Substitutions in a nanobody against a bacterial HPr protein

The target was a bacterial HPr family phosphocarrier protein: MKEIKHIIKDPQGIHARPAGVLVKKAGEFSSKITITNKGKQADAKRILAVMSLGAKSGEELDFLIEGEDEQVAFEAISEFLKENL

The binder began as this nanobody: QVQLVESGGGLVQAGGSLRLSCAASGFTSSIIYMNWFRRAPGKEREFVAAIRWDNGKTFYTDSVQGRFTISRDHAKNTVSLQMNSLRPEDTAVYYCAANARRGSEPYIYWGQGTRVTVSA

Modelled complex:
Amino acid sequence: MKEIKHIIKDPQGIHARPAGVLVKKAGEFSSKITITNKGKQADAKRILAVMSLGAKSGEELDFLIEGEDEQVAFEAISEFLKENL
Amino acid sequence: QVQLVESGGGLVQAGGSLRLSCAASGFTSSIIYMNWFRRAPGKEREFVAAIRWDNGKTFYTDSVQGRFTISRDHAKNTVSLQMNSLRPEDTAVYYCAANARRGSEPYIYWGQGTRVTVSA
């Protein structure tokens, strides 16, 4: 199991464009990827679930990644978050 | 289906180098990442390095950063791991893995492994 904690820097929070890219990237991996934001959880592979978090600038995202490819998923998603949120 | 075959393992003294290779065959057009993992005696399998197949972006675990280099030959569907400045703690069975697709679903394919022993 791998965990990423990330503070959203994008002033619009998780809006449709970065949500779409995140969902596509999460879908590259067989691992289960779950986001928690303010106690709400979302499957990172489901665009509507991610958008429904309503995550805003300055809030923390907590990613849990579990599976055979969890480490490469951790690296790829960490890079995405750093560069895009 | 994707098949992966590793080679290049062996016995080497600490401070030495080895180059591992992994050949992919079968439905290789679905490969998104190629990876190296390792399993040390008595330990769980751990990530070593990965390369994104389309653009060459690389990732490394901290303990090998600066010593190991993953590279790809896109035309031959091979990935290599150049391992320099080897240490006894690098002793493990090294596995090639591919993040790819099986049908429409993400899937990870595994090689059978190649043994690396680093003697003090």
């Amino acid at each position: 199991m791998k965990e990423i904690k990330h503070i959203i820097k994008d002033p619009q929070g998780i809006h449709a464009r970065p949500a779409g890219v995140l969902v596509k990237k999460a879908g590259e991996f067989s691992s289960k990827i779950t986001i928690t934001n303010k106690g709400k959880q979302a499957d990172a592979k489901r665009i509507l679930a991610v958008m429904s978090l309503g995550a805003k600038s300055g809030e923390e995202l907590d990613f849990l990644i579990e599976g055979e490819d969890e480490q490469v998923a951790f690296e790829a998603i960490s890079e995405f978050l750093k560069e895009n949120l | 289906q994707v098949q992966l075959v590793e080679s290049g393992g062996g016995l080497v003294q600490a401070g030495g180098s080895l180059r591992l290779s992994c050949a992919a065959s079968g439905f290789t057009s679905s490969i998104i990442y190629m990876n190296w993992f390792r399993r040390a005696p008595g330990k769980e399998r751990e990530f070593v390095a990965a390369i994104r197949w389309d653009n060459g972006k690389t990732f490394y675990t901290d303990s090998v950063q600066g010593r190991f280099t993953i590279s790809r030959d896109h035309a031959k569907n091979t990935v290599s791991l150049q391992m320099n400045s080897l240490r006894p703690e690098d002793t493990a069975v090294y596995y090639c893995a591919a993040n790819a697709r099986r049908g429409s679903e993400p899937y990870i394919y595994w090689g059978q492994g190649t043994r690396v022993t680093v003697s003090a």

The site was largely acidic. Target residues E28, E75 and E79 lay in helices and E68 and D69 in a loop, while F29 and V72 offered nonpolar surface. Numbering runs sequentially along each chain, with no antibody scheme. Every structure, gain, loss and tie here was computed, not measured. Each trial modified the current lead, initially the starting nanobody.

Trial 1 was Y33→L + R101→D + I108→L, and the takeaway was that predicted binding deteriorated sharply. In CDR1, Y33 had hydrogen-bonded to target E28 and rested against F29 and V72. Leucine lacks its ring and hydroxyl, and D101 added an acid near an acidic site. Either could have hurt, but the variant had no reliable placement to inspect.

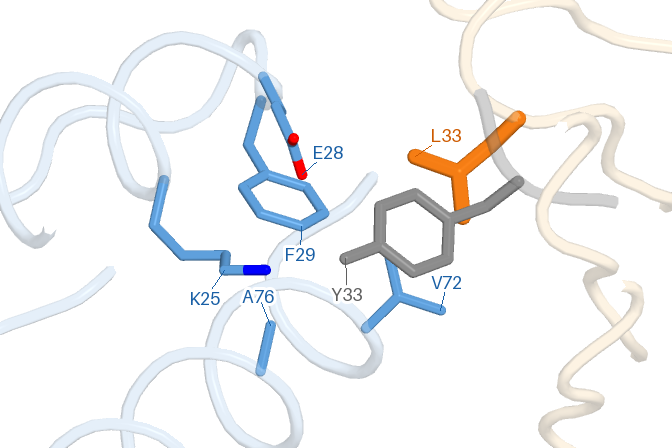
Y33→L is shown with the old side chain gray, the new one orange, and target residues including E28, F29 and V72 blue. Dashes in these pictures mark polar contacts in a single prediction; the text counts only contacts that most of the models share.

With R52→Y in trial 2, the binder was predicted to hold the target far less firmly. This CDR2 arginine had formed a salt bridge with target E28, despite the target's positive K25 nearby. Tyrosine still hydrogen-bonded to E28, while binder Y33 switched its bond to target D69. A neutral donor seemed a poor replacement for the charge.

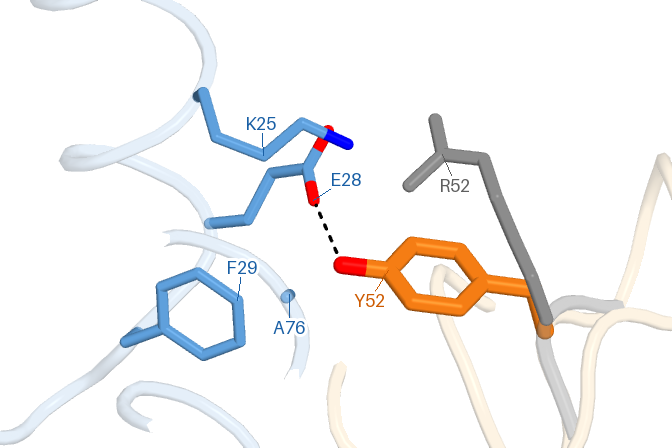
R52→Y is shown near target K25 and E28.

In trial 3, the P106→A variant was expected to bind about as tightly as the current lead. The CDR3 proline had touched target F29 and S30, and alanine kept only F29. The ring appeared dispensable, but the lead stayed unchanged.

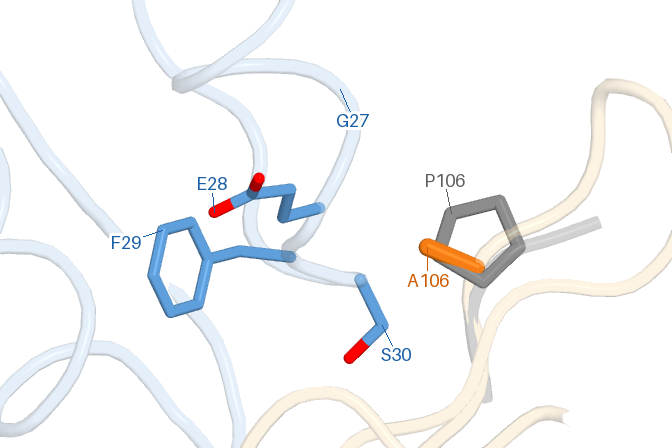
P106→A is shown beside target F29 and S30.

Trial 4, I32→V + R101→K + I108→Q, was flagged for a predicted affinity loss. V32 still met target E28, now joined by K101, and Q108 still lay against target E68 and D69. Framework residue R45 lost its salt bridge to target E68, though no single cause was isolated.

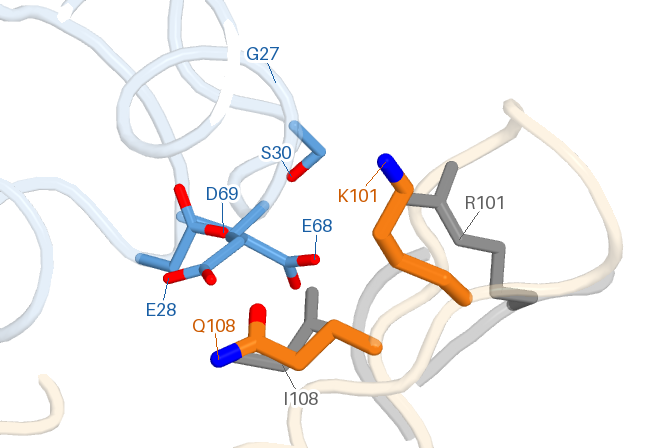
I108→Q and R101→K are shown with target E28, E68 and D69.

In trial 5, the modelled grip of A50→D + R52→G + F59→Y was far looser than before, with no dependable pose. These CDR2 substitutions removed the arginine paired with target E28 and put a charge where alanine had touched the target's nonpolar V72. Both were plausible costs.

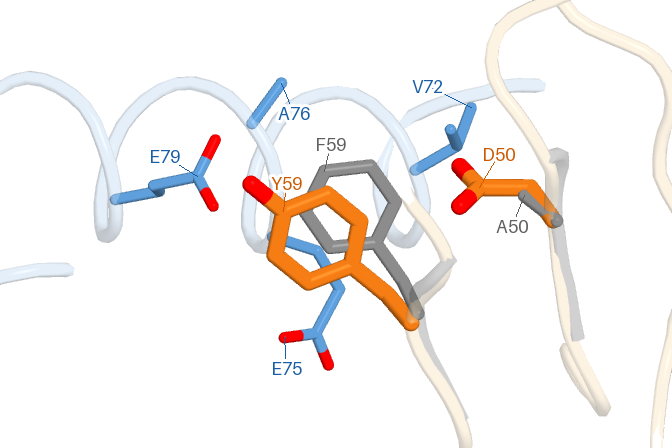
F59→Y and A50→D are laid onto the earlier pose, near target V72, E75 and A76.

For I108→P in trial 6, the takeaway was a steep fall in predicted binding. Isoleucine had lain against target E68 and D69. Proline restricts the backbone and lacks an amide hydrogen, so it may have distorted CDR3, although no trustworthy complex emerged to show this.

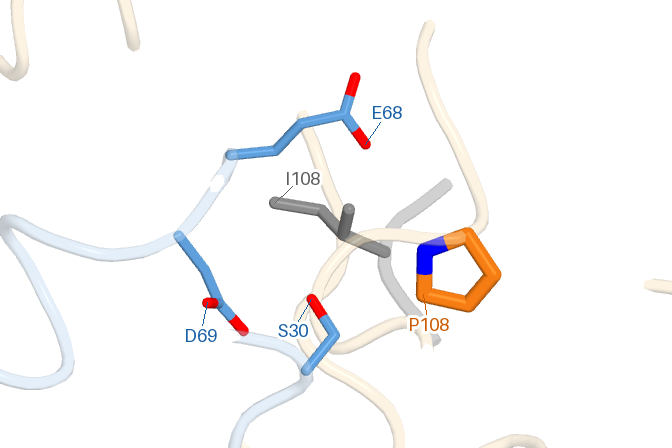
I108→P is laid onto the earlier pose, beside target S30, E68 and D69.

With I108→N in trial 7, the binder held the target about as firmly in the prediction. Asparagine kept both contacts and added a hydrogen bond to target S30. Meanwhile, binder Y33 and R45 lost their bonds to target E28 and E68, perhaps offsetting that gain. The substitution was not kept.

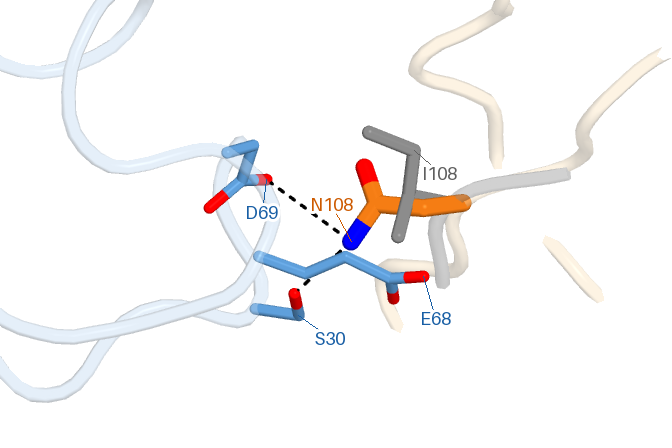
I108→N is shown with target S30, E68 and D69.

Trial 8's variant, I32→R + K57→Y + F59→D, was expected to bind far less tightly than the current lead. In CDR2, K57 had paired with target E79, and F59 had covered target E75 and A76. Removing a positive charge and adding a negative one probably suited this acidic helix badly, but the pose was uncertain.

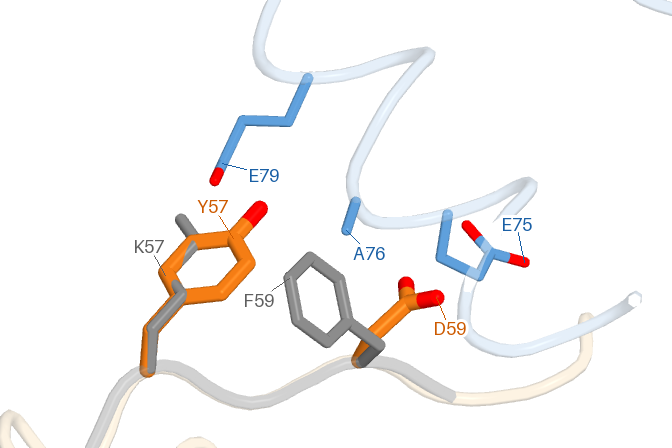
F59→D and K57→Y are laid onto the earlier pose, near target E75, A76 and E79.

The flag on trial 9, K57→S + N99→T + R101→A, was a computed loss of affinity. Serine no longer reached target E79, threonine gave up N99's hydrogen bond to target D69, and alanine lost a glancing touch on target G27. The missing polar links offered the likeliest explanation.

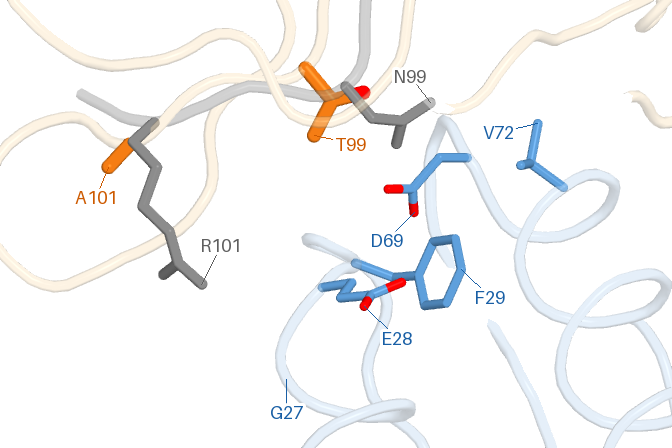
N99→T and R101→A are shown with target G27, E28 and D69.

In trial 10, the predicted grip of I32→R + Y33→V + I108→V was much looser, and no convincing pose emerged. Valine could hardly span target E28, F29 and V72 as Y33 had. Both trials replacing that tyrosine had now fared badly, though neither changed it alone.

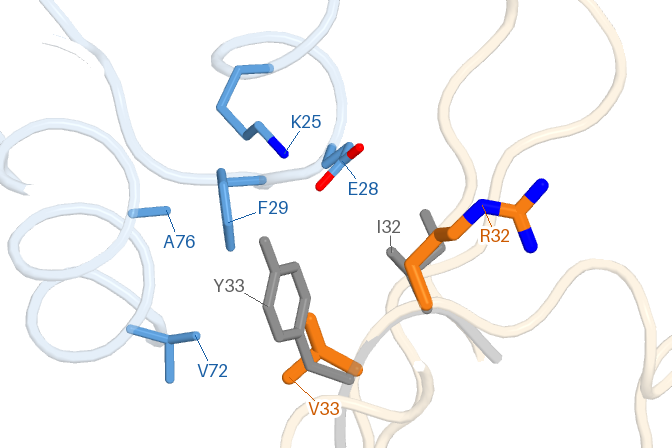
Y33→V and I32→R are shown near target E28, F29 and V72.

Trial 11 combined I32→H + N35→M + P106→A, and the takeaway was that predicted binding improved. In CDR1, histidine kept the contact with target E28, and methionine settled against target V72, which asparagine had only grazed. A106 touched target F29 and S30. Binder Y33 lost its hydrogen bond to E28, and binder F47 its contact with V72. Since P106→A alone had been neutral, the CDR1 pair probably mattered, perhaps through methionine's longer nonpolar reach. All three substitutions entered the current lead.

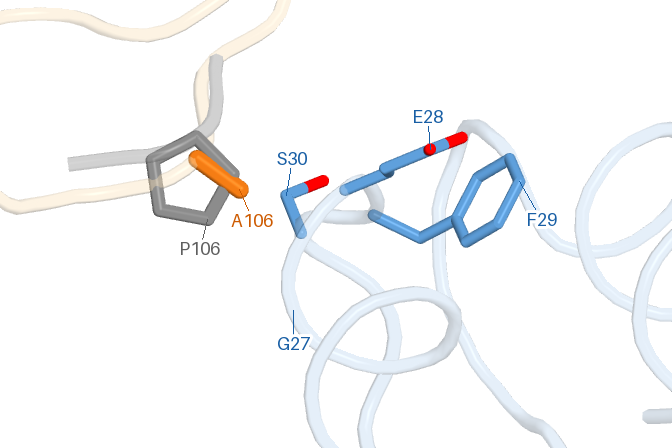
P106→A is shown with target G27, E28, F29 and S30.

With N99→K + A106→Q + I108→N in trial 12, the binder was predicted to hold on far less firmly. N99 had lightly touched target E28, F29, D69 and V72. Longer side chains at 99 and 106 may have crowded CDR3 against the target, but without a credible pose that remained a guess.

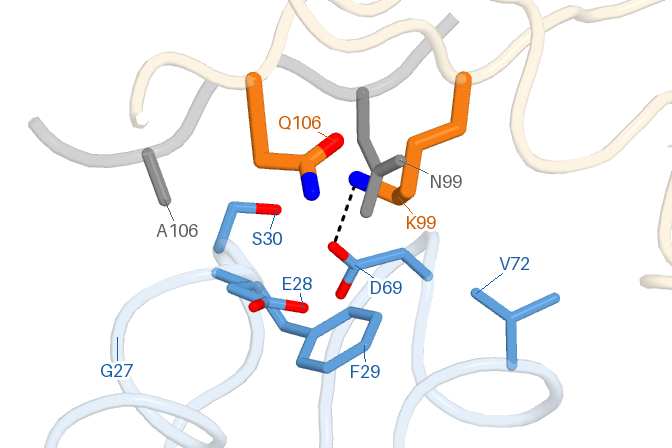
N99→K and A106→Q are shown near target F29, S30, D69 and V72.

Trial 13's variant, H32→S + F59→Y + I108→R, was expected to bind less tightly than the current lead. Yet R108 gained salt bridges to target E68 and D69 and a hydrogen bond to S30, Y59 added target V72, and S32 still touched target E28. These richer contacts did not explain the loss.

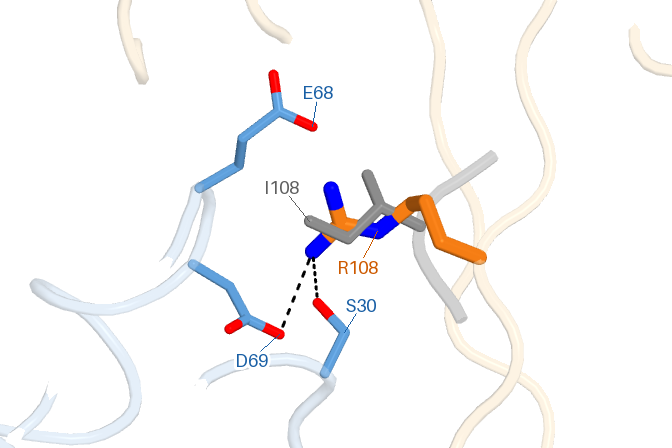
I108→R is shown beside target S30, E68 and D69.

Trial 14, M35→N + K57→S + Y107→E, was flagged for lower predicted affinity. Position 35 went back to grazing target V72, and serine lost the salt bridge to target E79. In CDR3, E107 only brushed target S30, as tyrosine had, so suspicion fell on the other two substitutions.

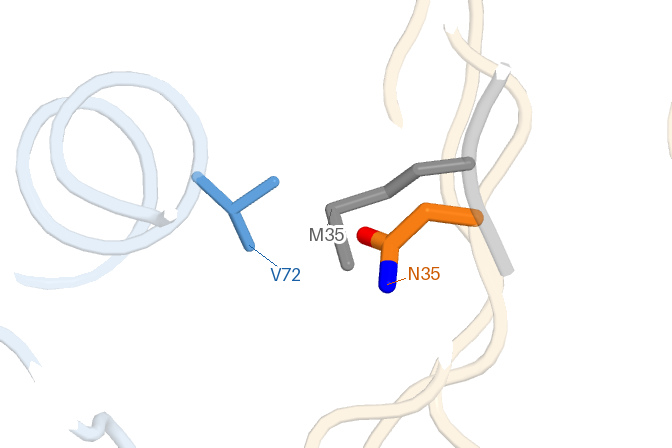
M35→N is shown next to target V72.

In trial 15, the F59→I variant's modelled grip was tighter than before. Phenylalanine had by now rested only on target E75, whereas isoleucine met both E75 and V72. A branched aliphatic chain apparently fitted this helix face better than a flat ring. This became the current lead.

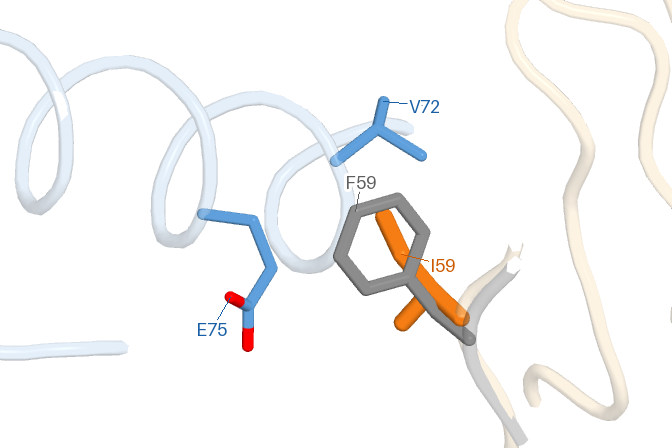
F59→I is shown with target V72 and E75.

For I59→L + Y107→E + I108→V in trial 16, the takeaway was improved predicted binding. Leucine added target Q71 to V72 and E75, valine stayed against target E68 and D69, and E107 skimmed target S30, which binder A106 released. Binder M35 now touched target D69, while binder N99 and W110 gained hydrogen bonds to D69 and E68, respectively. The smaller valine may have let its neighbors approach, but the credit could not be divided. All three were carried forward.

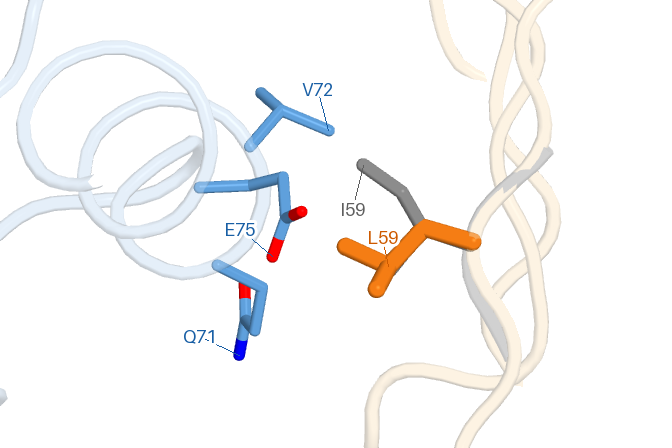
I59→L is shown with target Q71, V72 and E75.

With R52→T in trial 17, the binder was predicted to hold the target far less firmly. Short, neutral threonine made no lasting contact, so the salt bridge to target E28 vanished, as did binder N99's hydrogen bond to that residue's backbone. As with tyrosine, relieving any repulsion from target K25 seemed not to repay the loss.

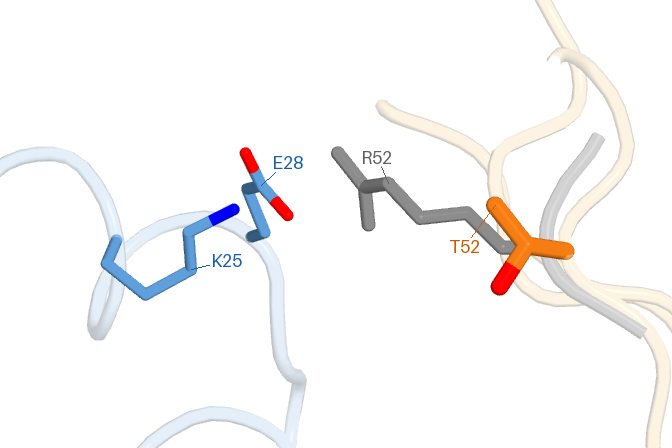
R52→T is shown near target K25 and E28.

The best design overall came from trial 16 and was predicted to bind far better than the start. It carried I32→H + N35→M + F59→L + P106→A + Y107→E + I108→V, giving this sequence: QVQLVESGGGLVQAGGSLRLSCAASGFTSSIHYMMWFRRAPGKEREFVAAIRWDNGKTLYTDSVQGRFTISRDHAKNTVSLQMNSLRPEDTAVYYCAANARRGSEAEVYWGQGTRVTVSA

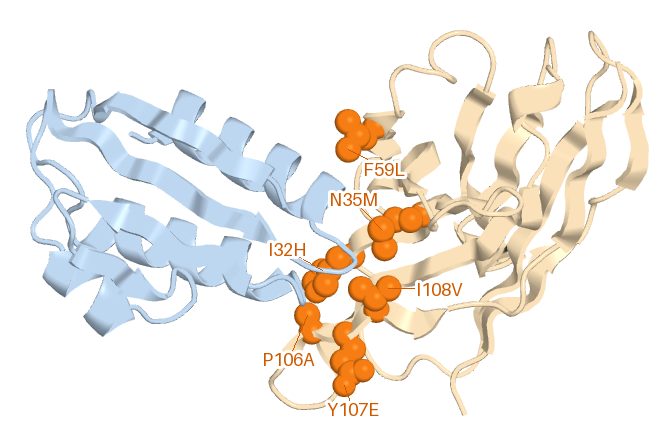
The final complex is shown with the target pale blue, the binder pale orange, and side chains that differ from the start as orange spheres.

So what did this target want? The predictions favored long, positive side chains at particular binder positions, most clearly R52 facing target E28. K57, which finished paired with target E75 and E79, also seemed worth keeping, though it was never changed alone. Around target V72, they favored nonpolar coverage: the binder's Y33 ring, methionine at 35, and leucine or isoleucine at 59. Against target E68 and D69, the best design set a compact V108 alongside polar links from R45, N99 and W110. At binder position 106, alanine sufficed.

The predictions argued directly against a neutral replacement for R52 and against proline at 108. Less directly, they discouraged shrinking Y33, placing acids at 50 or 59, and lengthening 99 and 106. Even on this acidic surface, extra salt bridges did not guarantee stronger predicted binding.